Target, a HipA N-terminal subdomain 1 domain-containing protein from Verrucomicrobiota: MKKALIYQQGSLAGILEQTEGGTYQFTYTEGYHGEPVSLTMSTEKKMYHFDHFPSFLEGLLPEGERLEAFLKLCKIDRNDYFTQLLTLGEDLVGSLEVYPNYSVNRSNS

Starting design, a 79-residue minibinder: SDETKKILEKMKAAAQMLKDAGDEKNYKAAEELIKDFEEIMSDESLSEQEREQKLYQMHKSYVRKNKVVLAYMIKELNQ

The site comprised the target's helical residues between F70 and L88, the loop from G89 to D91, strand residues including K2, Y7, E97 and Y99, and the loop from P100 to R106. Binder helix 4 lay against the helical part, helix 3 crossed E90 and Y99, and side chains from helices 1 to 3 gathered around Y102. All structures and outcomes here were computed, and none came from an assay. Each mutant was built on and compared with the reference, the best design up to that point.

I7V shortened a helix 1 side chain that rested on the target's Y102. With this swap, predicted binding came out about equal to that of the starting design, which remained the reference. The valine made no steady target contact, and binder L55 also lost touch with Y102, so these contacts seemed dispensable in this background.

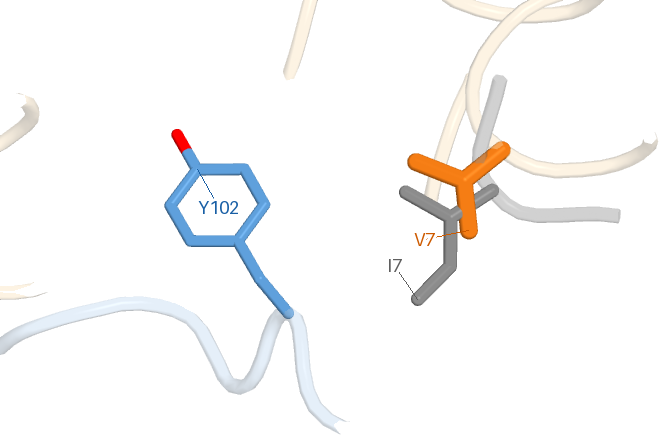
I7V beside the target's Y102, with the old side chain in gray, the new one in orange and target residues in blue. Only one of the repeated predictions is pictured each time, with dashes for its possible hydrogen bonds; the text counts only contacts that most of the models share.

E3H+V63S changed a helix 1 glutamate that lay against the target's V104 and a helix 3 valine that only grazed its T87, L88 and E90. The mutant was predicted to outbind the reference and replaced it. H3 hydrogen-bonded to the target backbone at N101 and packed against S103 and V104, while S63 took over from binder K67 in bonding to the backbone of T87 and L88. Both polar side chains plausibly suited exposed backbone, though this mutant could not separate their effects.

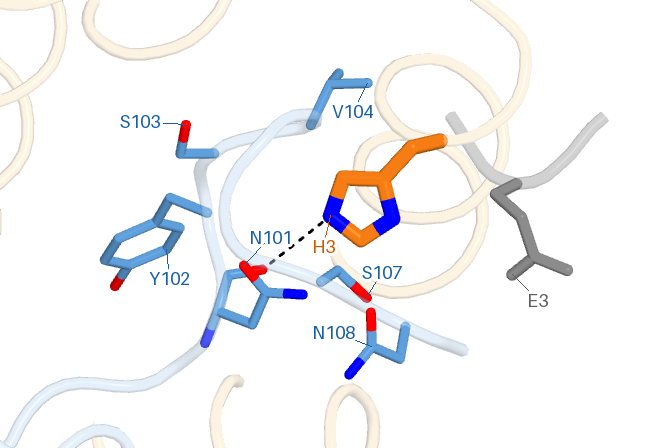
E3H with target residues N101 to V104, S107 and N108.

Y56R+M58S altered two helix 3 residues. Y56 had hydrogen-bonded to the target's Y7 and packed against Y7 and Y99, and M58 had touched its Y102. In the models, the pair appeared to boost binding, and it was carried forward. R56 kept the tyrosine's contacts, whereas S58 had no steady partner. Arginine can lay its flat, charged tip against aromatic rings, which may have helped, but the contacts alone did not explain the gain.

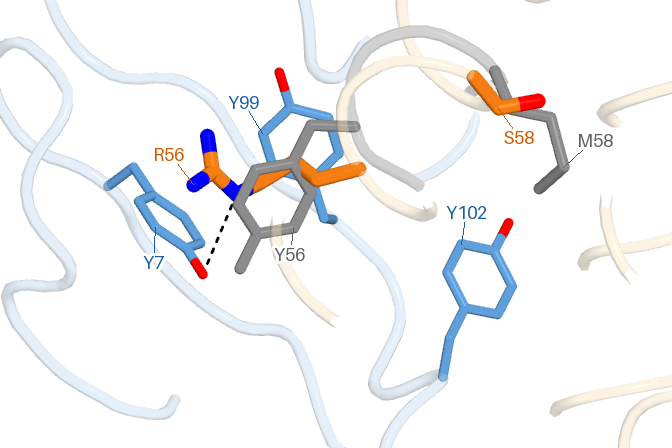
Y56R+M58S with the target's Y7, Y99 and Y102.

H59F+L77Q replaced a helix 3 histidine that packed against the target's Y99, P100 and Y102 and hydrogen-bonded to Y102, along with a helix 4 leucine that touched P100. Under these swaps, predicted binding was far worse. F59 kept Y99 and P100 but lost Y102, and Q77 made no lasting contact. The missing hydrogen bond and the loss of nonpolar cover on P100 could both have contributed.

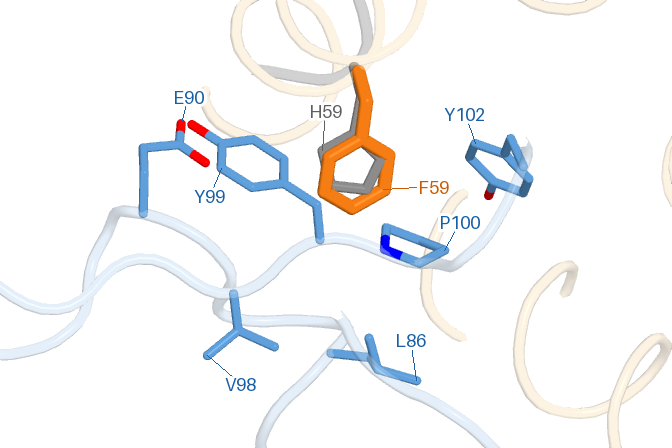
H59F among the target's L86, E90, V98, Y99, P100 and Y102.

H59L+K75W removed the same histidine and the binder's K75, in helix 4, which hydrogen-bonded to the backbone of the target's C74 and K75. Predicted binding came out much weaker than for the reference. The models gave no reliable placement of the binder, so no new contacts could be read. Neither leucine nor tryptophan could be expected to reproduce the original polar contacts, but the loss could not be assigned to either.

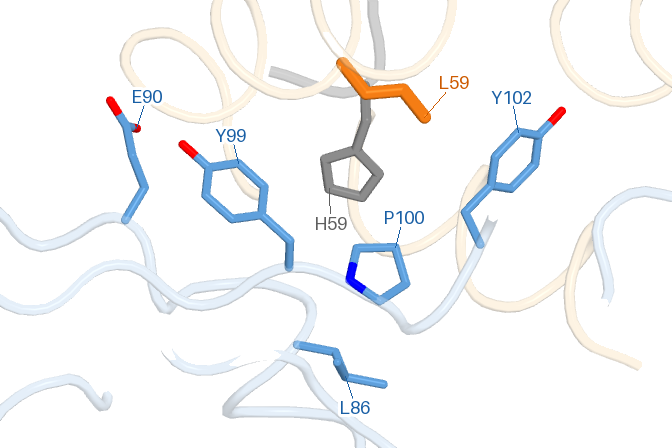
H59L with the target's L86, E90, Y99, P100 and Y102.

H59Y changed only the histidine that sat against the target's Y99, P100 and Y102. The mutant fell far short of the reference in predicted binding. Tyrosine touched all three residues but lacked the hydrogen bond to Y102, and binder H3 lost its hold on N101 and S103. The larger ring may have displaced this target loop.

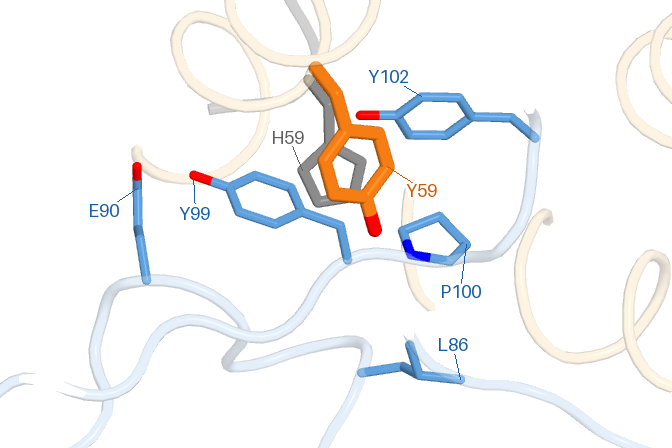
H59Y with the target's L86, E90, Y99, P100 and Y102.

H59N put a smaller polar side chain in place of that histidine and its contacts with the target's Y99, P100 and Y102. In the calculations, the swap appeared to compromise binding severely. N59 kept the hydrogen bond to Y102 but no longer packed against it, and binder H3 again lost N101 and S103. Packing had not sufficed with tyrosine, nor the bond with asparagine, suggesting that the position needed histidine's compact ring to supply both.

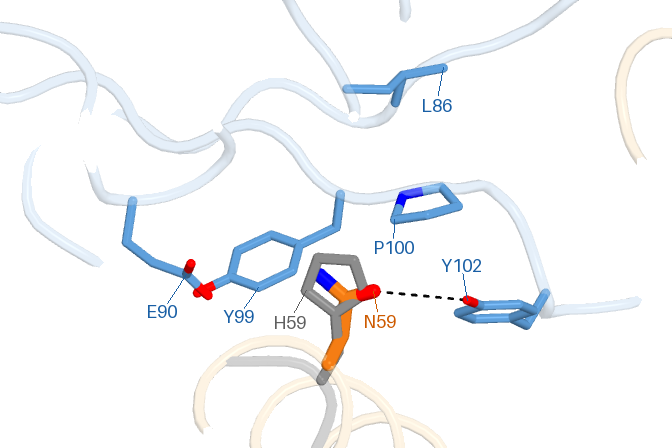
H59N with the target's L86, E90, Y99, P100 and Y102.

F37L+K60I changed a helix 2 phenylalanine lying on the target's Y102 and a helix 3 lysine that touched its E90 and formed a salt bridge with E97. Under this pair, predicted binding was essentially unaffected, and the reference stayed. L37 still reached Y102, now joined by binder M41, while I60 packed against E90 and Y99. The salt bridge was apparently expendable, or the added packing made up for it.

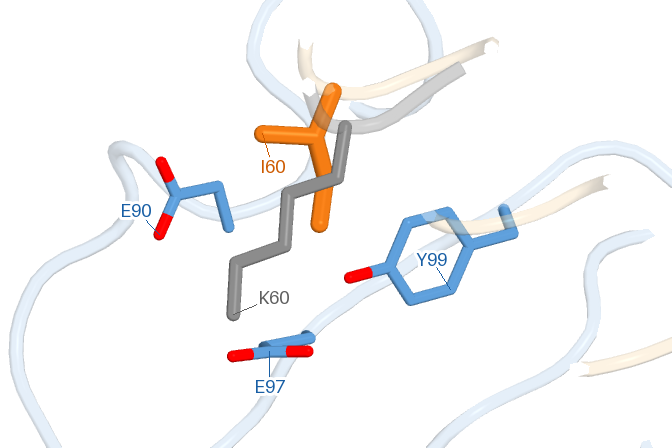
K60I with the target's E90, E97 and Y99.

E48M replaced a helix 3 glutamate that just brushed the target's S103 and N105. With methionine there, predicted binding came out weaker than for the reference. M48 found no steady partner, and binder H3 lost its bond to N101. The glutamate's faint contacts did not account for this, although its charge may have suited the nearby polar loop, which included R106.

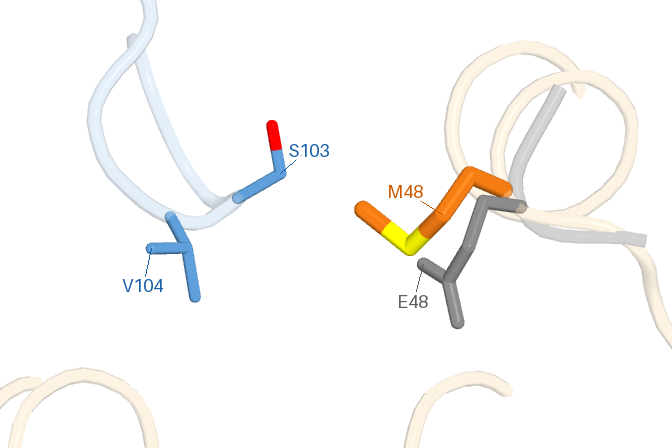
E48M near the target's S103 and V104.

H3E restored the starting glutamate in place of the histidine that bonded to the target's N101 backbone and packed against S103 and V104. This binder was predicted to underperform the reference. E3 touched only V104, and binder H59 lost its contacts with Y102. The reversal indicated that H3 mattered in its own right, perhaps by steadying the loop for H59.

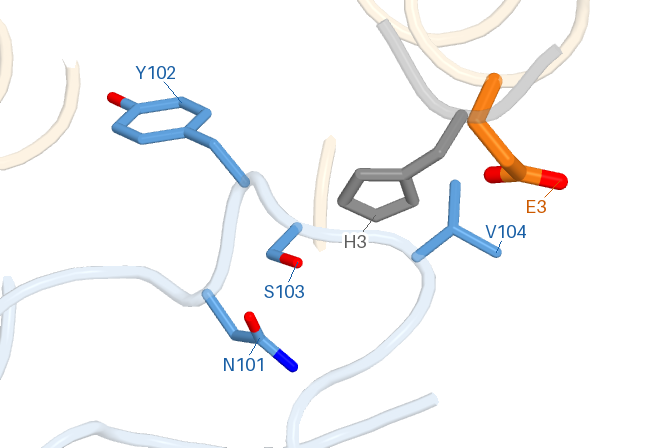
H3E beside target residues N101 to V104.

H3I put a branched hydrocarbon at the same position, where histidine met the target's N101, S103 and V104. According to the models, it appeared to weaken binding. The isoleucine touched only N105, and binder L55 lost Y102. Unlike histidine, neither isoleucine nor a charged glutamate can donate a side-chain hydrogen bond, a likely reason for both results.

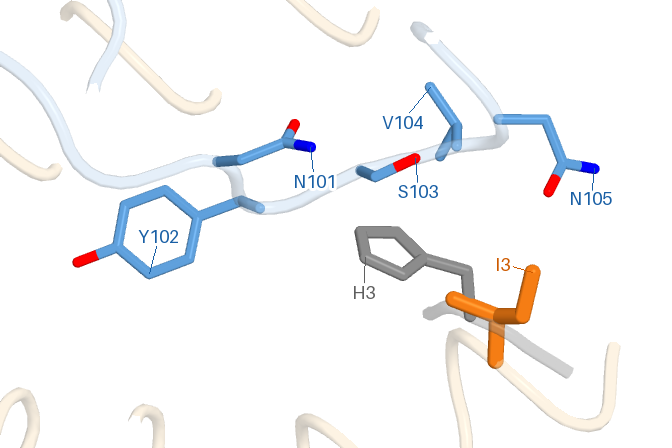
H3I beside target residues N101 to N105.

L55K+A71D introduced charges at a helix 3 leucine resting on the target's Y102 and a helix 4 alanine tucked against its C74 and I76. Under these swaps, computed binding was far worse. No dependable pose emerged. Burying an aspartate against nonpolar residues was probably costly, but the lysine could equally have disturbed the packing around Y102.

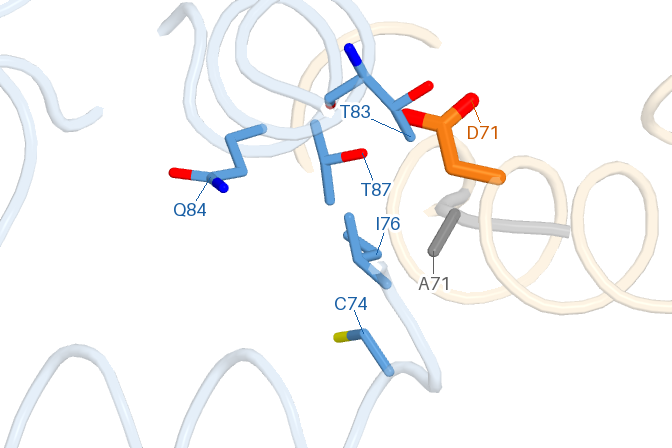
A71D, laid onto the earlier design's pose, with the target's C74, I76, T83, Q84 and T87.

R56G+K60S shortened two helix 3 side chains, the arginine on the target's Y7 and Y99 and the lysine at its E90 and E97. Predicted binding came out weaker than for the reference. G56 had no steady contact, while S60 hydrogen-bonded to E90. Since K60 had been replaced without cost in F37L+K60I, suspicion fell more on the glycine, which uncovered two tyrosines and tends to destabilize helices, though neither swap was tested alone.

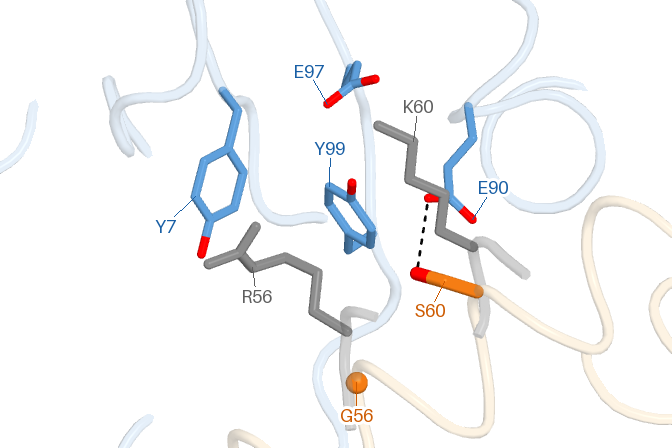
R56G+K60S with the target's Y7, E90, E97 and Y99.

H59I+K60Y changed the histidine at the target's Y99, P100 and Y102 together with the neighboring lysine at its E90 and E97. The mutant was predicted to trail the reference by a wide margin. Its position on the target was too uncertain to give contacts. The result fitted every other replacement of H59, although the bulky tyrosine may have added to the damage.

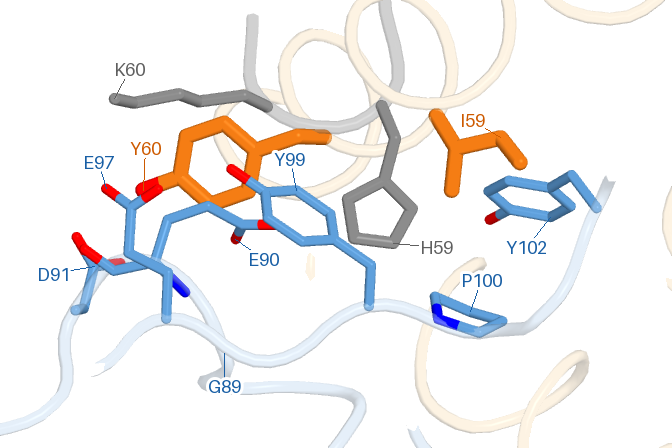
H59I+K60Y, laid onto the earlier design's pose, with the target's G89, E90, D91, E97, Y99, P100 and Y102.

K67M+K75R replaced two helix 4 lysines. K67 had packed against the target's T87 and L88 and formed a salt bridge with D91, and binder K75 had bonded to the backbone of the target's C74 and K75. In the models, the pair appeared to compromise binding badly. R75 preserved the backbone bonds, but M67 shifted to the target's F70 and C74. The lost salt bridge was the likelier cause, without proof from a single swap.

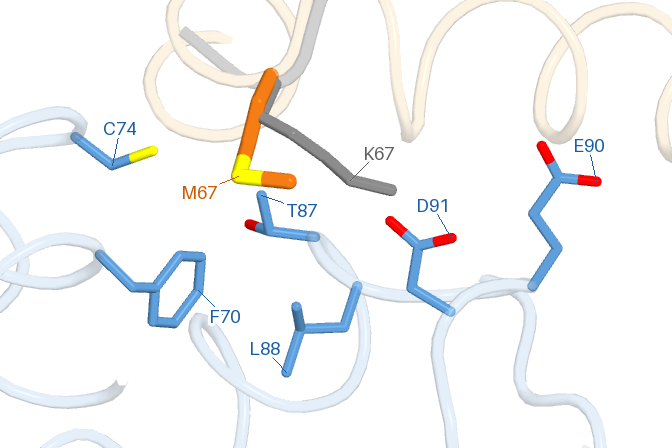
K67M with the target's F70, C74, T87, L88, E90 and D91.

I7V+N78M combined the earlier shortening of the isoleucine on the target's Y102 with a change at the end of helix 4, where asparagine touched the target's K2. Under this pair, predicted binding was better, and the mutant became the reference. V7 stayed on Y102, while M78 kept K2 and added F82 and L86. As I7V had been neutral in the starting design, the gain probably came from methionine reaching this hydrophobic patch.

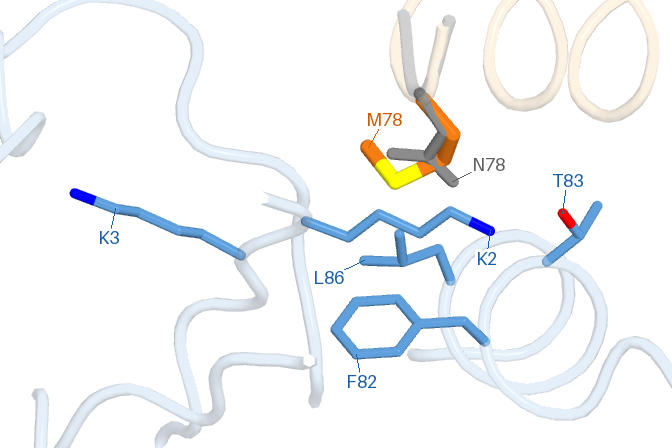
N78M with the target's K2, K3, F82, T83 and L86.

S58M returned the original methionine to helix 3, where serine had no steady target contact. With it, predicted binding came out stronger than for the reference, and the swap was kept. M58 packed against the target's Y102, as did binder M11, probably enclosing the ring more fully. This also suggested that Y56R had driven the earlier gain in spite of M58S.

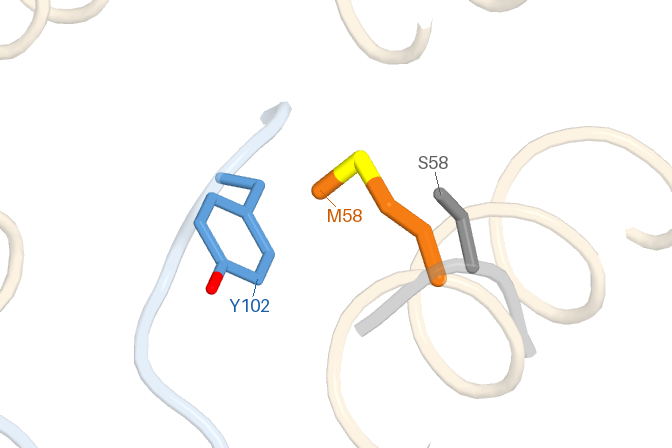
S58M beside the target's Y102.

That mutant was the best design overall, with a confidently modelled interface and much stronger predicted binding than the start. It differed from the start by E3H+I7V+Y56R+V63S+N78M.

Final sequence: SDHTKKVLEKMKAAAQMLKDAGDEKNYKAAEELIKDFEEIMSDESLSEQEREQKLRQMHKSYSRKNKVVLAYMIKELMQ

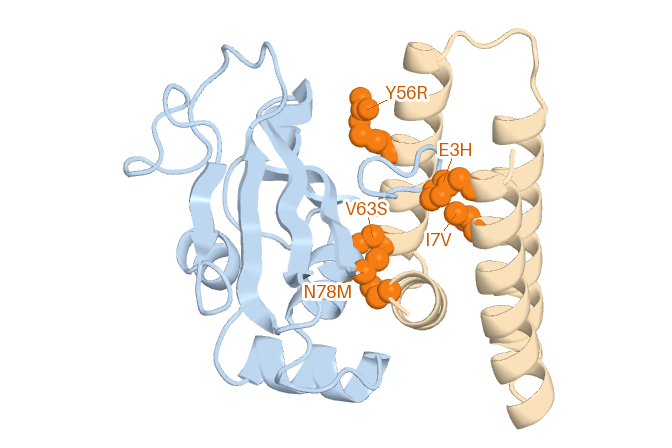
The whole final complex, with the target in pale blue, the binder in pale orange and the side chains that differ from the start as orange spheres.

Taken together, the predictions favored a binder that held the target's Y99 to V104 stretch with two histidines, H59 packing against and bonding to Y102, and H3 bonding to the N101 backbone. They also favored nonpolar side chains around Y102, at binder positions 11, 37, 55 and 58, with methionine preferred to serine at 58. Positions 7, 37 and 60 tolerated the valine, leucine and isoleucine tried there.

On evidence from paired swaps, the models preferred R56 across the target's Y7 and Y99, a small hydroxyl at binder position 63 for the backbone of T87 to G89, and K67 opposite D91. In helix 4, the favored design kept a small A71 against the target's C74 and I76, L77 on P100, and M78 on F82 and L86. The predictions argued against replacing H59, H3 or E48 with any residue tried, and, less certainly, against glycine at 56, an uncharged residue at 67, or charges at 55 and 71.